A binder for this site must cover a helical surface where nonpolar side chains sit among charged and hydroxyl-bearing ones, and it must compensate for any water it strips from the polar groups. The target is an ATP-cone domain-containing protein from Candidatus Saccharibacteria.

Target sequence: MVDTMLVKRGGGLEAYDPAKLRSSLAAACKSVRAPEGEAETSAALAVARVERWLMGRPEVTTADIRRKAAEALVVYNPEAAYIYQQHKNIS

Starting 76-residue minibinder: NKRKFYKRLAKTLSSKYPDDHKKFKKRYRELRKSGKSVREAFRILAPGLTPEQIVFALAFLPDEDPEVIDEIEKLL

The predicted pose of the binder on its target:
């Protein structure tokens, strides 16, 4: 379990929520027509990569985590990663 | 055809993360050589697998035991 806090645009803090990130990444995959099973797998793998980067980081900005999530998703679904970067409120 | 998806994904991941791929294959081969079944080998390995290594398992394992495949998929 990762203990990282997200520093939001307005300066507030929010606990990192892996289920929320996974859901957003899966939605990006589905938006480019990935089948549900593939979308869920790609999202889970990308979240795992983001969490490895989060290890030992008590705080990151929401912008940083979004950037790292997009970089991770490129490996599994580059079209979805592009959409995720361009459409920050995919949910 | 999820098997094709896992094989395609494993090819990409082994190229990008060769150490994870090598570690999984080495440990899996050692357990199988020692006489462990597919199910036993995976049960021993599973607590320490990364999600990438779980994809390698799904791509590598034969289709002969769908219950084992289902158990592995639940770890994603």
């Amino acid at each position: 379990m990762v203990d990282t806090m997200l520093v939001k645009r307005g300066g507030g803090l929010e606990a990192y929520d892996p289920a929320k990130l996974r859901s957003s990444l899966a939605a990006a995959c589905k938006s480019v027509r990935a089948p549900e099973g593939e979308a869920e797998t790609s999202a889970a793998l990308a979240v795992a990569r983001v969490e490895r980067w989060l290890m030992g980081r008590p705080e990151v900005t929401t912008a940083d985590i979004r950037r790292k999530a997009a970089e991770a998703l490129v490996v599994y679904n580059p079209e979805a990663a592009y959409i995720y970067q361009q459409h920050k409120n995919i949910s | 055809n999820k098997r094709k998806f896992y094989k395609r994904l494993a090819k990409t991941l082994s190229s990008k993360y060769p150490d994870d791929h090598k570690k999984f294959k080495k440990r899996y081969r050692e357990l199988r050589k020692s006489g462990k079944s597919v199910r036993e080998a995976f049960r021993i390995l599973a607590p320490g697998l990364t999600p990438e290594q779980i994809v390698f398992a799904l791509a590598f394992l034969p289709d002969e035991d769908p219950e084992v495949i289902d158990e592995i998929e639940k770890l994603l």

All structures and changes in binding here are computed, not measured. Each mutant is made from the parent, meaning the best binder so far, and compared with it.

Problem: In which direction does predicted affinity move with Leu9Arg + Val55Ala?

Solution: Downward. The binder gains a charge in helix 1 and loses nonpolar bulk in helix 4. Neither parent nor mutant can be placed reliably on the target, so contacts cannot explain the drop.

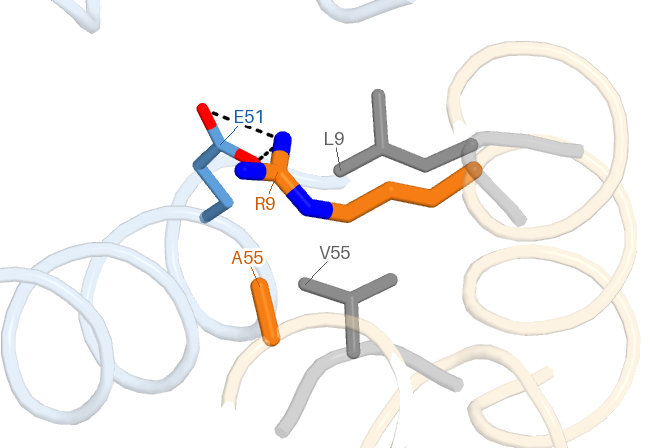
Leu9Arg + Val55Ala near target Glu51, with the parent overlaid on the mutant's pose, old side chains gray, new ones orange and target residues blue. Dashes in these pictures mark polar contacts in a single prediction; the discussion ignores those that don't recur across predictions.

Problem: Is Leu9Thr + Thr12Arg expected to enhance or reduce affinity?

Solution: It is expected to do neither. Both mutations make the binder's helix 1 more polar, its placement remains uncertain, and the parent stays.

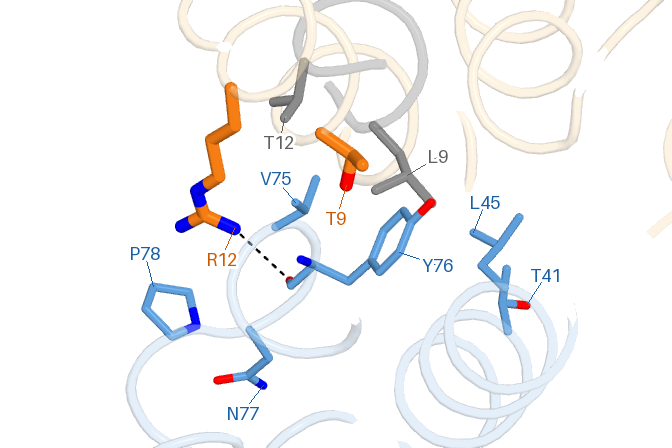
Leu9Thr + Thr12Arg with target Thr41, Leu45, Val75 and Tyr76.

Problem: Say whether Phe5Lys hurts or helps predicted binding.

Solution: It hurts. A flexible cation replaces an aromatic ring in the binder's helix 1, but there is no dependable pose to show why that matters.

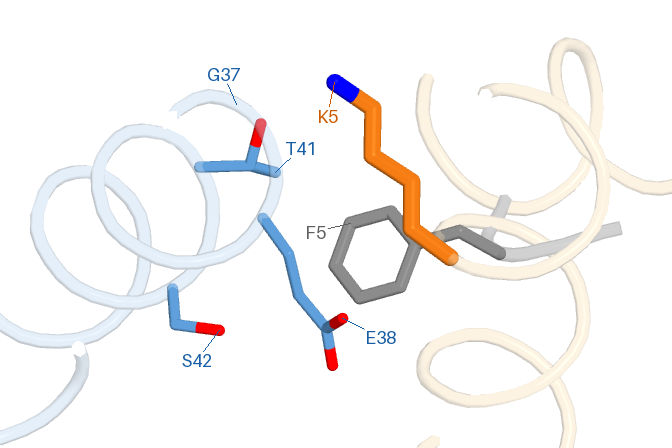
Phe5Lys with target Gly37, Glu38, Thr41 and Ser42.

Problem: Could Phe5Arg + Glu52Ile boost affinity for the target?

Solution: No, it is predicted to reduce it. The binder loses a ring in helix 1 and an acid in helix 4. Its placement is still unresolved, and neither mutation can be blamed individually.

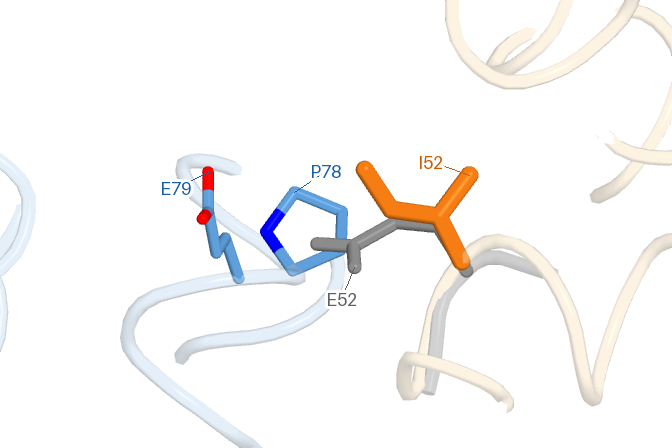
Glu52Ile near target Pro78 and Glu79, with the parent overlaid on the mutant's pose.

Problem: Which way does computed affinity move with Asp20Lys?

Solution: Downward. This reverses a charge in the binder's helix 2, with no trustworthy contacts to account for the result.

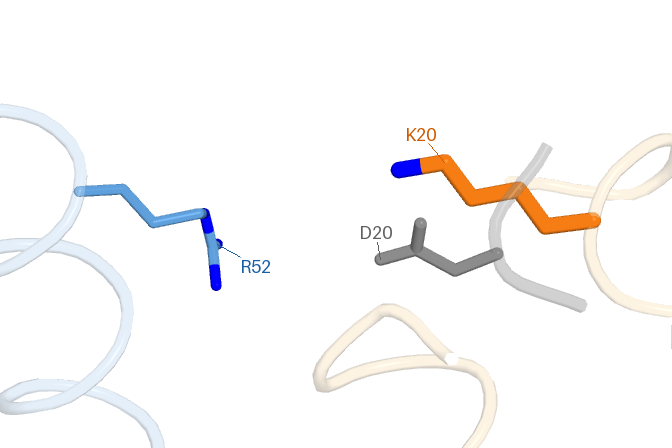
Asp20Lys with target Arg52.

Problem: Is Leu9Trp + Val55Thr expected to be affinity-enhancing or affinity-reducing?

Solution: Reducing. The binder's helix 1 gains a bulky ring and helix 4 a hydroxyl, but the complex remains too uncertain to interpret.

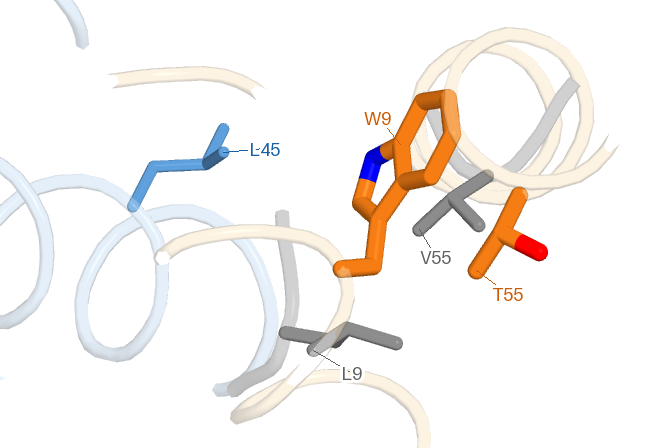
Leu9Trp + Val55Thr near target Leu45, with the parent overlaid on the mutant's pose.

Problem: Does Lys16Glu + Glu30Lys hurt or help modelled binding?

Solution: It helps greatly, and this mutant becomes the parent. A defined pose emerges, with Glu16 in the binder's helix 1 forming a salt bridge to target Arg49. Binder Lys30, in helix 2, makes no lasting target contact. Replacing likely repulsion between lysine and arginine with attraction is a plausible cause, although neither mutation is tested alone.

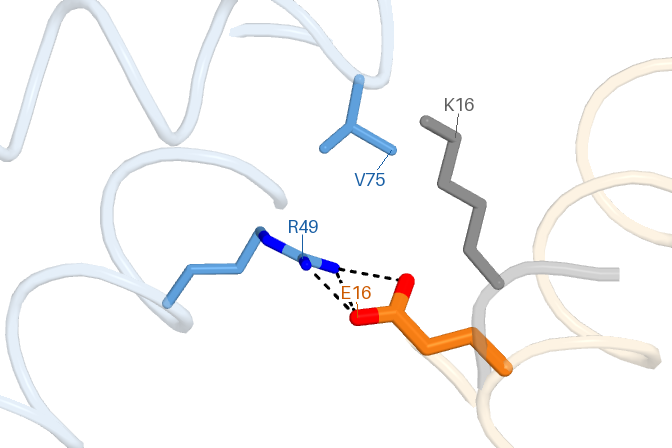
Lys16Glu with target Arg49 and Val75.

Problem: Could Phe5Asp strengthen binding?

Solution: No, predicted binding falls sharply. The parent's Phe5 rests against target Glu38 and Thr41, whereas the mutant has no reliable placement. Aspartate probably gives up that packing while bringing a negative charge near the target's glutamate.

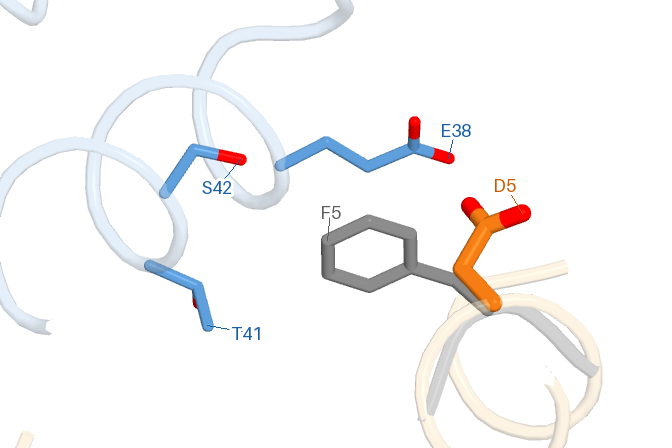
Phe5Asp near target Glu38, Thr41 and Ser42, with the mutant overlaid on the parent's pose.

Problem: In which direction does predicted affinity move with Tyr6His + Pro51Tyr?

Solution: Steeply downward. In the parent, Tyr6 of helix 1 only grazes target Thr41, and Pro51 of helix 4 sits against target Ala48. The mutant's pose is uncertain. Tyrosine may be too large for the place compact proline fills, though the histidine could also contribute.

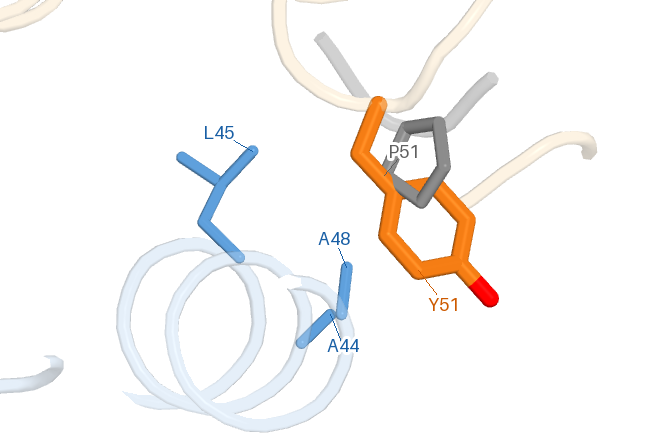
Pro51Tyr with target Ala44, Leu45 and Ala48.

Problem: Is Lys2Arg + Tyr17Lys expected to enhance or reduce affinity?

Solution: A large reduction is expected. The parent's Lys2, in helix 1, has no persistent target partner, while its loop residue Tyr17 hydrogen-bonds to target Arg52. The mutant cannot be positioned with confidence. Lysine at 17 may both forfeit that bond and repel the arginine.

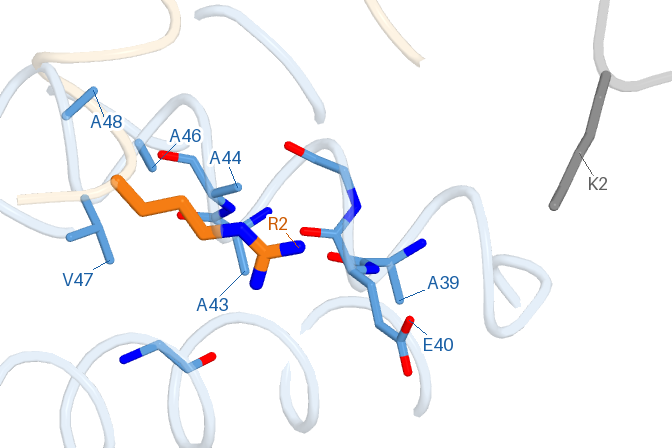
Lys2Arg near target Arg22, Glu40, Thr41 and Ala44, with the mutant overlaid on the parent's pose.

Problem: Say whether Phe5Leu + Tyr17Val hurts or helps computed binding.

Solution: It hurts badly, and the pose becomes unreliable. The binder loses the ring lying against target Glu38 and Thr41, along with the tyrosine that bonds to target Arg52. Nonpolar character alone seems insufficient at one or both positions.

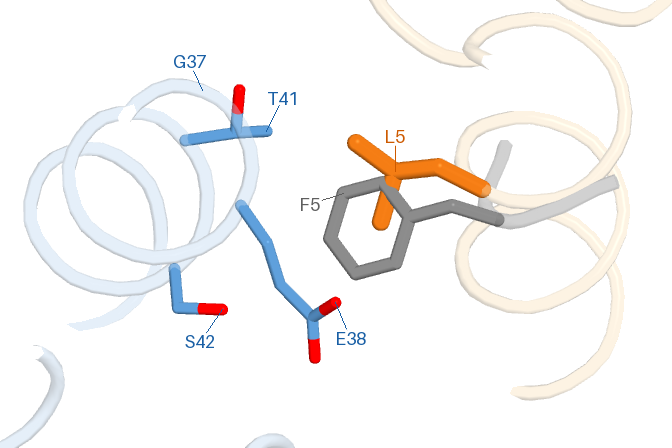
Phe5Leu with target Gly37, Glu38, Thr41 and Ser42.

Problem: Could Lys2Arg alone boost affinity?

Solution: No, predicted binding stays about level, and the parent is retained. Neither cation at binder position 2 engages the target consistently. This points to Tyr17Lys as the damaging half of Lys2Arg + Tyr17Lys.

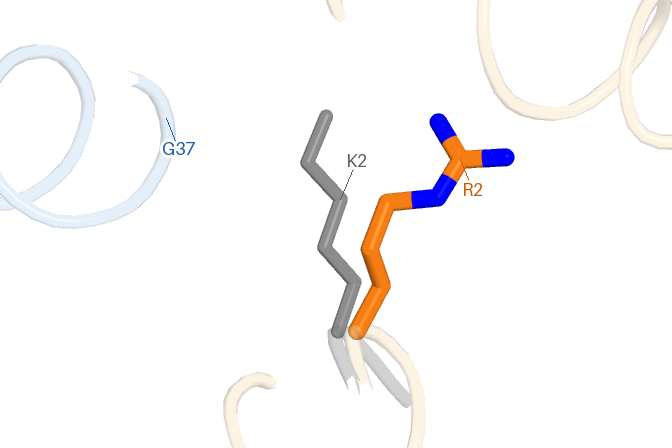
Lys2Arg with target Gly37.

Problem: Which way does modelled affinity move with Lys2Gln + Phe5Tyr?

Solution: Upward, and both mutations are carried forward. Unlike the lysine, binder Gln2 nestles against target Gly37 and hydrogen-bonds to its backbone, which glycine leaves accessible. Binder Tyr5 keeps the ring's contacts with target Glu38 and Thr41 and adds a hydrogen bond to target Ser42. Either mutation, or both, could supply the gain.

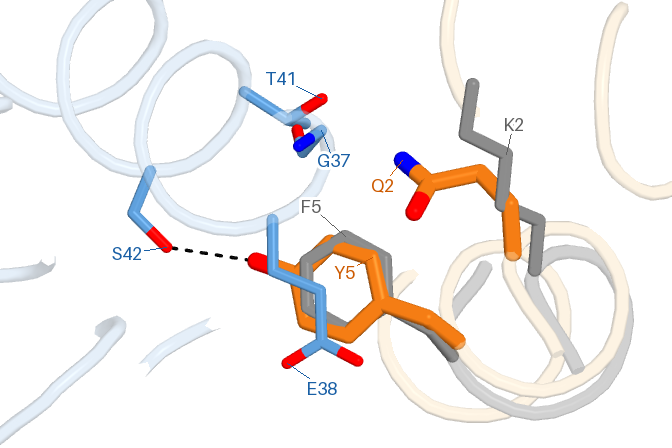
Lys2Gln + Phe5Tyr with target Gly37, Glu38, Thr41 and Ser42.

Problem: Is Tyr5Ile + Leu13Gln expected to be affinity-enhancing or affinity-reducing?

Solution: Reducing. Binder Ile5 still touches target Glu38 but loses target Thr41 and Ser42, and binder Gln2 lets go of target Gly37. Gln13, also in the binder's helix 1, keeps leucine's contact with target Tyr76 and adds a hydrogen bond to it. Binder Tyr6 and Leu9 now lean on target Thr41, and binder Thr12 on target Val75, but these gains apparently fail to offset the losses.

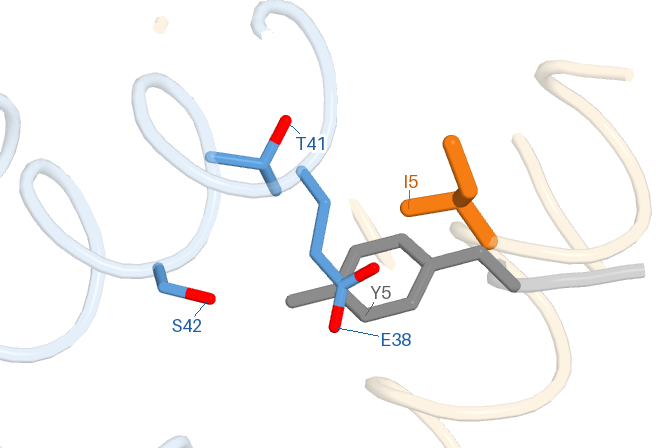
Tyr5Ile with target Glu38, Thr41 and Ser42.

Problem: Does Asp20Leu hurt or help predicted binding?

Solution: It helps, giving a new parent. Neither residue at this helix 2 position holds a target contact, and binder Tyr17 loses its hydrogen bond to target Arg52, bonding to target Arg49 in this mutant. The contacts do not explain the gain. Since Asp20Lys fares worse in the starting binder, simply removing the acid may not be enough.

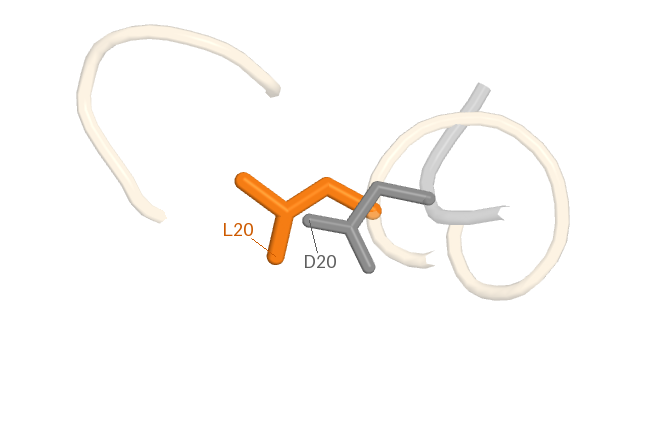
Asp20Leu, with no target residue close enough to draw.

Problem: Could Pro62Ile tighten binding?

Solution: No, binding is predicted to weaken greatly. This binder loop position has no stable target contact before or after, yet binder Gln2 loses its hydrogen bond and packing with target Gly37. Proline restricts the backbone, so its removal may disturb the interface indirectly.

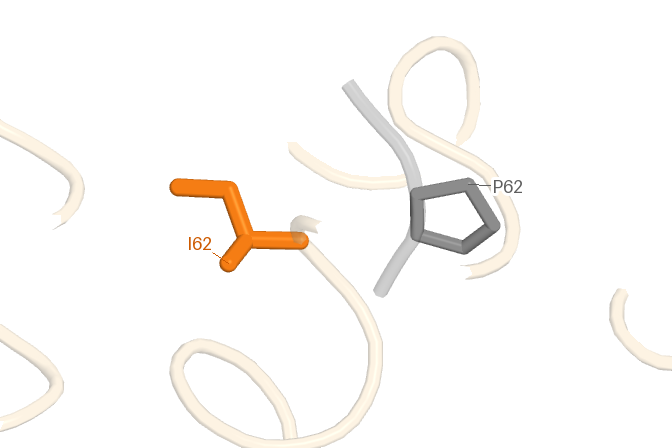
Pro62Ile, with no target residue within drawing range.

Problem: In which direction does computed affinity move with Arg39Leu?

Solution: Far downward. Neither side chain, in the binder's helix 3, engages the target steadily, but binder Leu9 parts from target Leu45. An effect through the binder's own fold is possible, though the contacts leave the cause open.

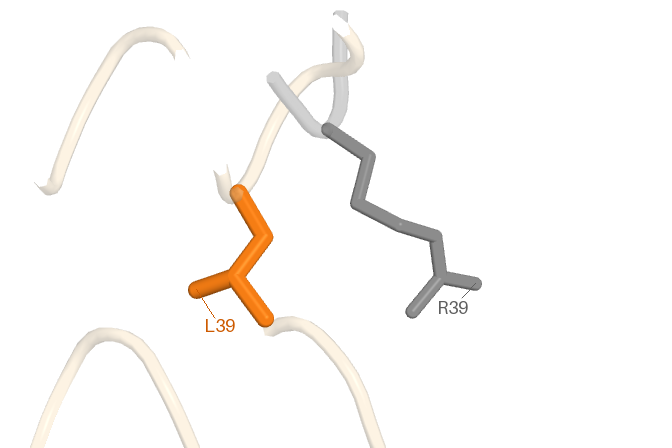
Arg39Leu, with the parent overlaid on the mutant's pose and no target residue near enough to draw.

The best design overall carries Lys2Gln + Phe5Tyr + Lys16Glu + Asp20Leu + Glu30Lys. It is predicted to bind far better than the start, through a confidently modelled interface.

Final sequence: NQRKYYKRLAKTLSSEYPDLHKKFKKRYRKLRKSGKSVREAFRILAPGLTPEQIVFALAFLPDEDPEVIDEIEKLL

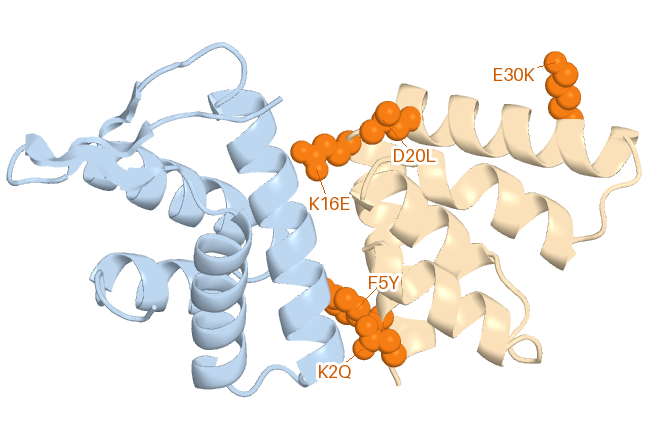
The whole final complex, with the target pale blue, the binder pale orange and side chains that differ from the start as orange spheres.

The predictions favor a binder that meets this target with helices 1 and 4. At the center, binder Leu9 and Leu13 cover target Leu45 and Tyr76, binder Val55 also touches target Leu45, and compact binder Pro51 fits against target Ala48. Nonpolar side chains of these sizes appear suitable, although none is mutated alone. Near the start of helix 1, the favored pair is a neutral amide at position 2, for the backbone of target Gly37, and a hydroxyl-bearing aromatic ring at 5, for target Glu38, Thr41 and Ser42.

The target's arginines are modelled with acidic or hydrogen-bonding partners. Target Arg49 takes binder Glu16 and Tyr17, while target Arg52 forms a salt bridge with binder Glu52, which also lies against target Leu45. Target Arg22 bonds to the backbone of binder Leu76, a residue that rests on target Thr41 and Ala44.

Away from the interface, the predictions favor leucine at binder position 20 and keeping Arg39 and Pro62. They argue against a charge or loss of the ring at binder position 5, against lysine facing the target's arginines, and against assuming that a residue without target contacts is free to change.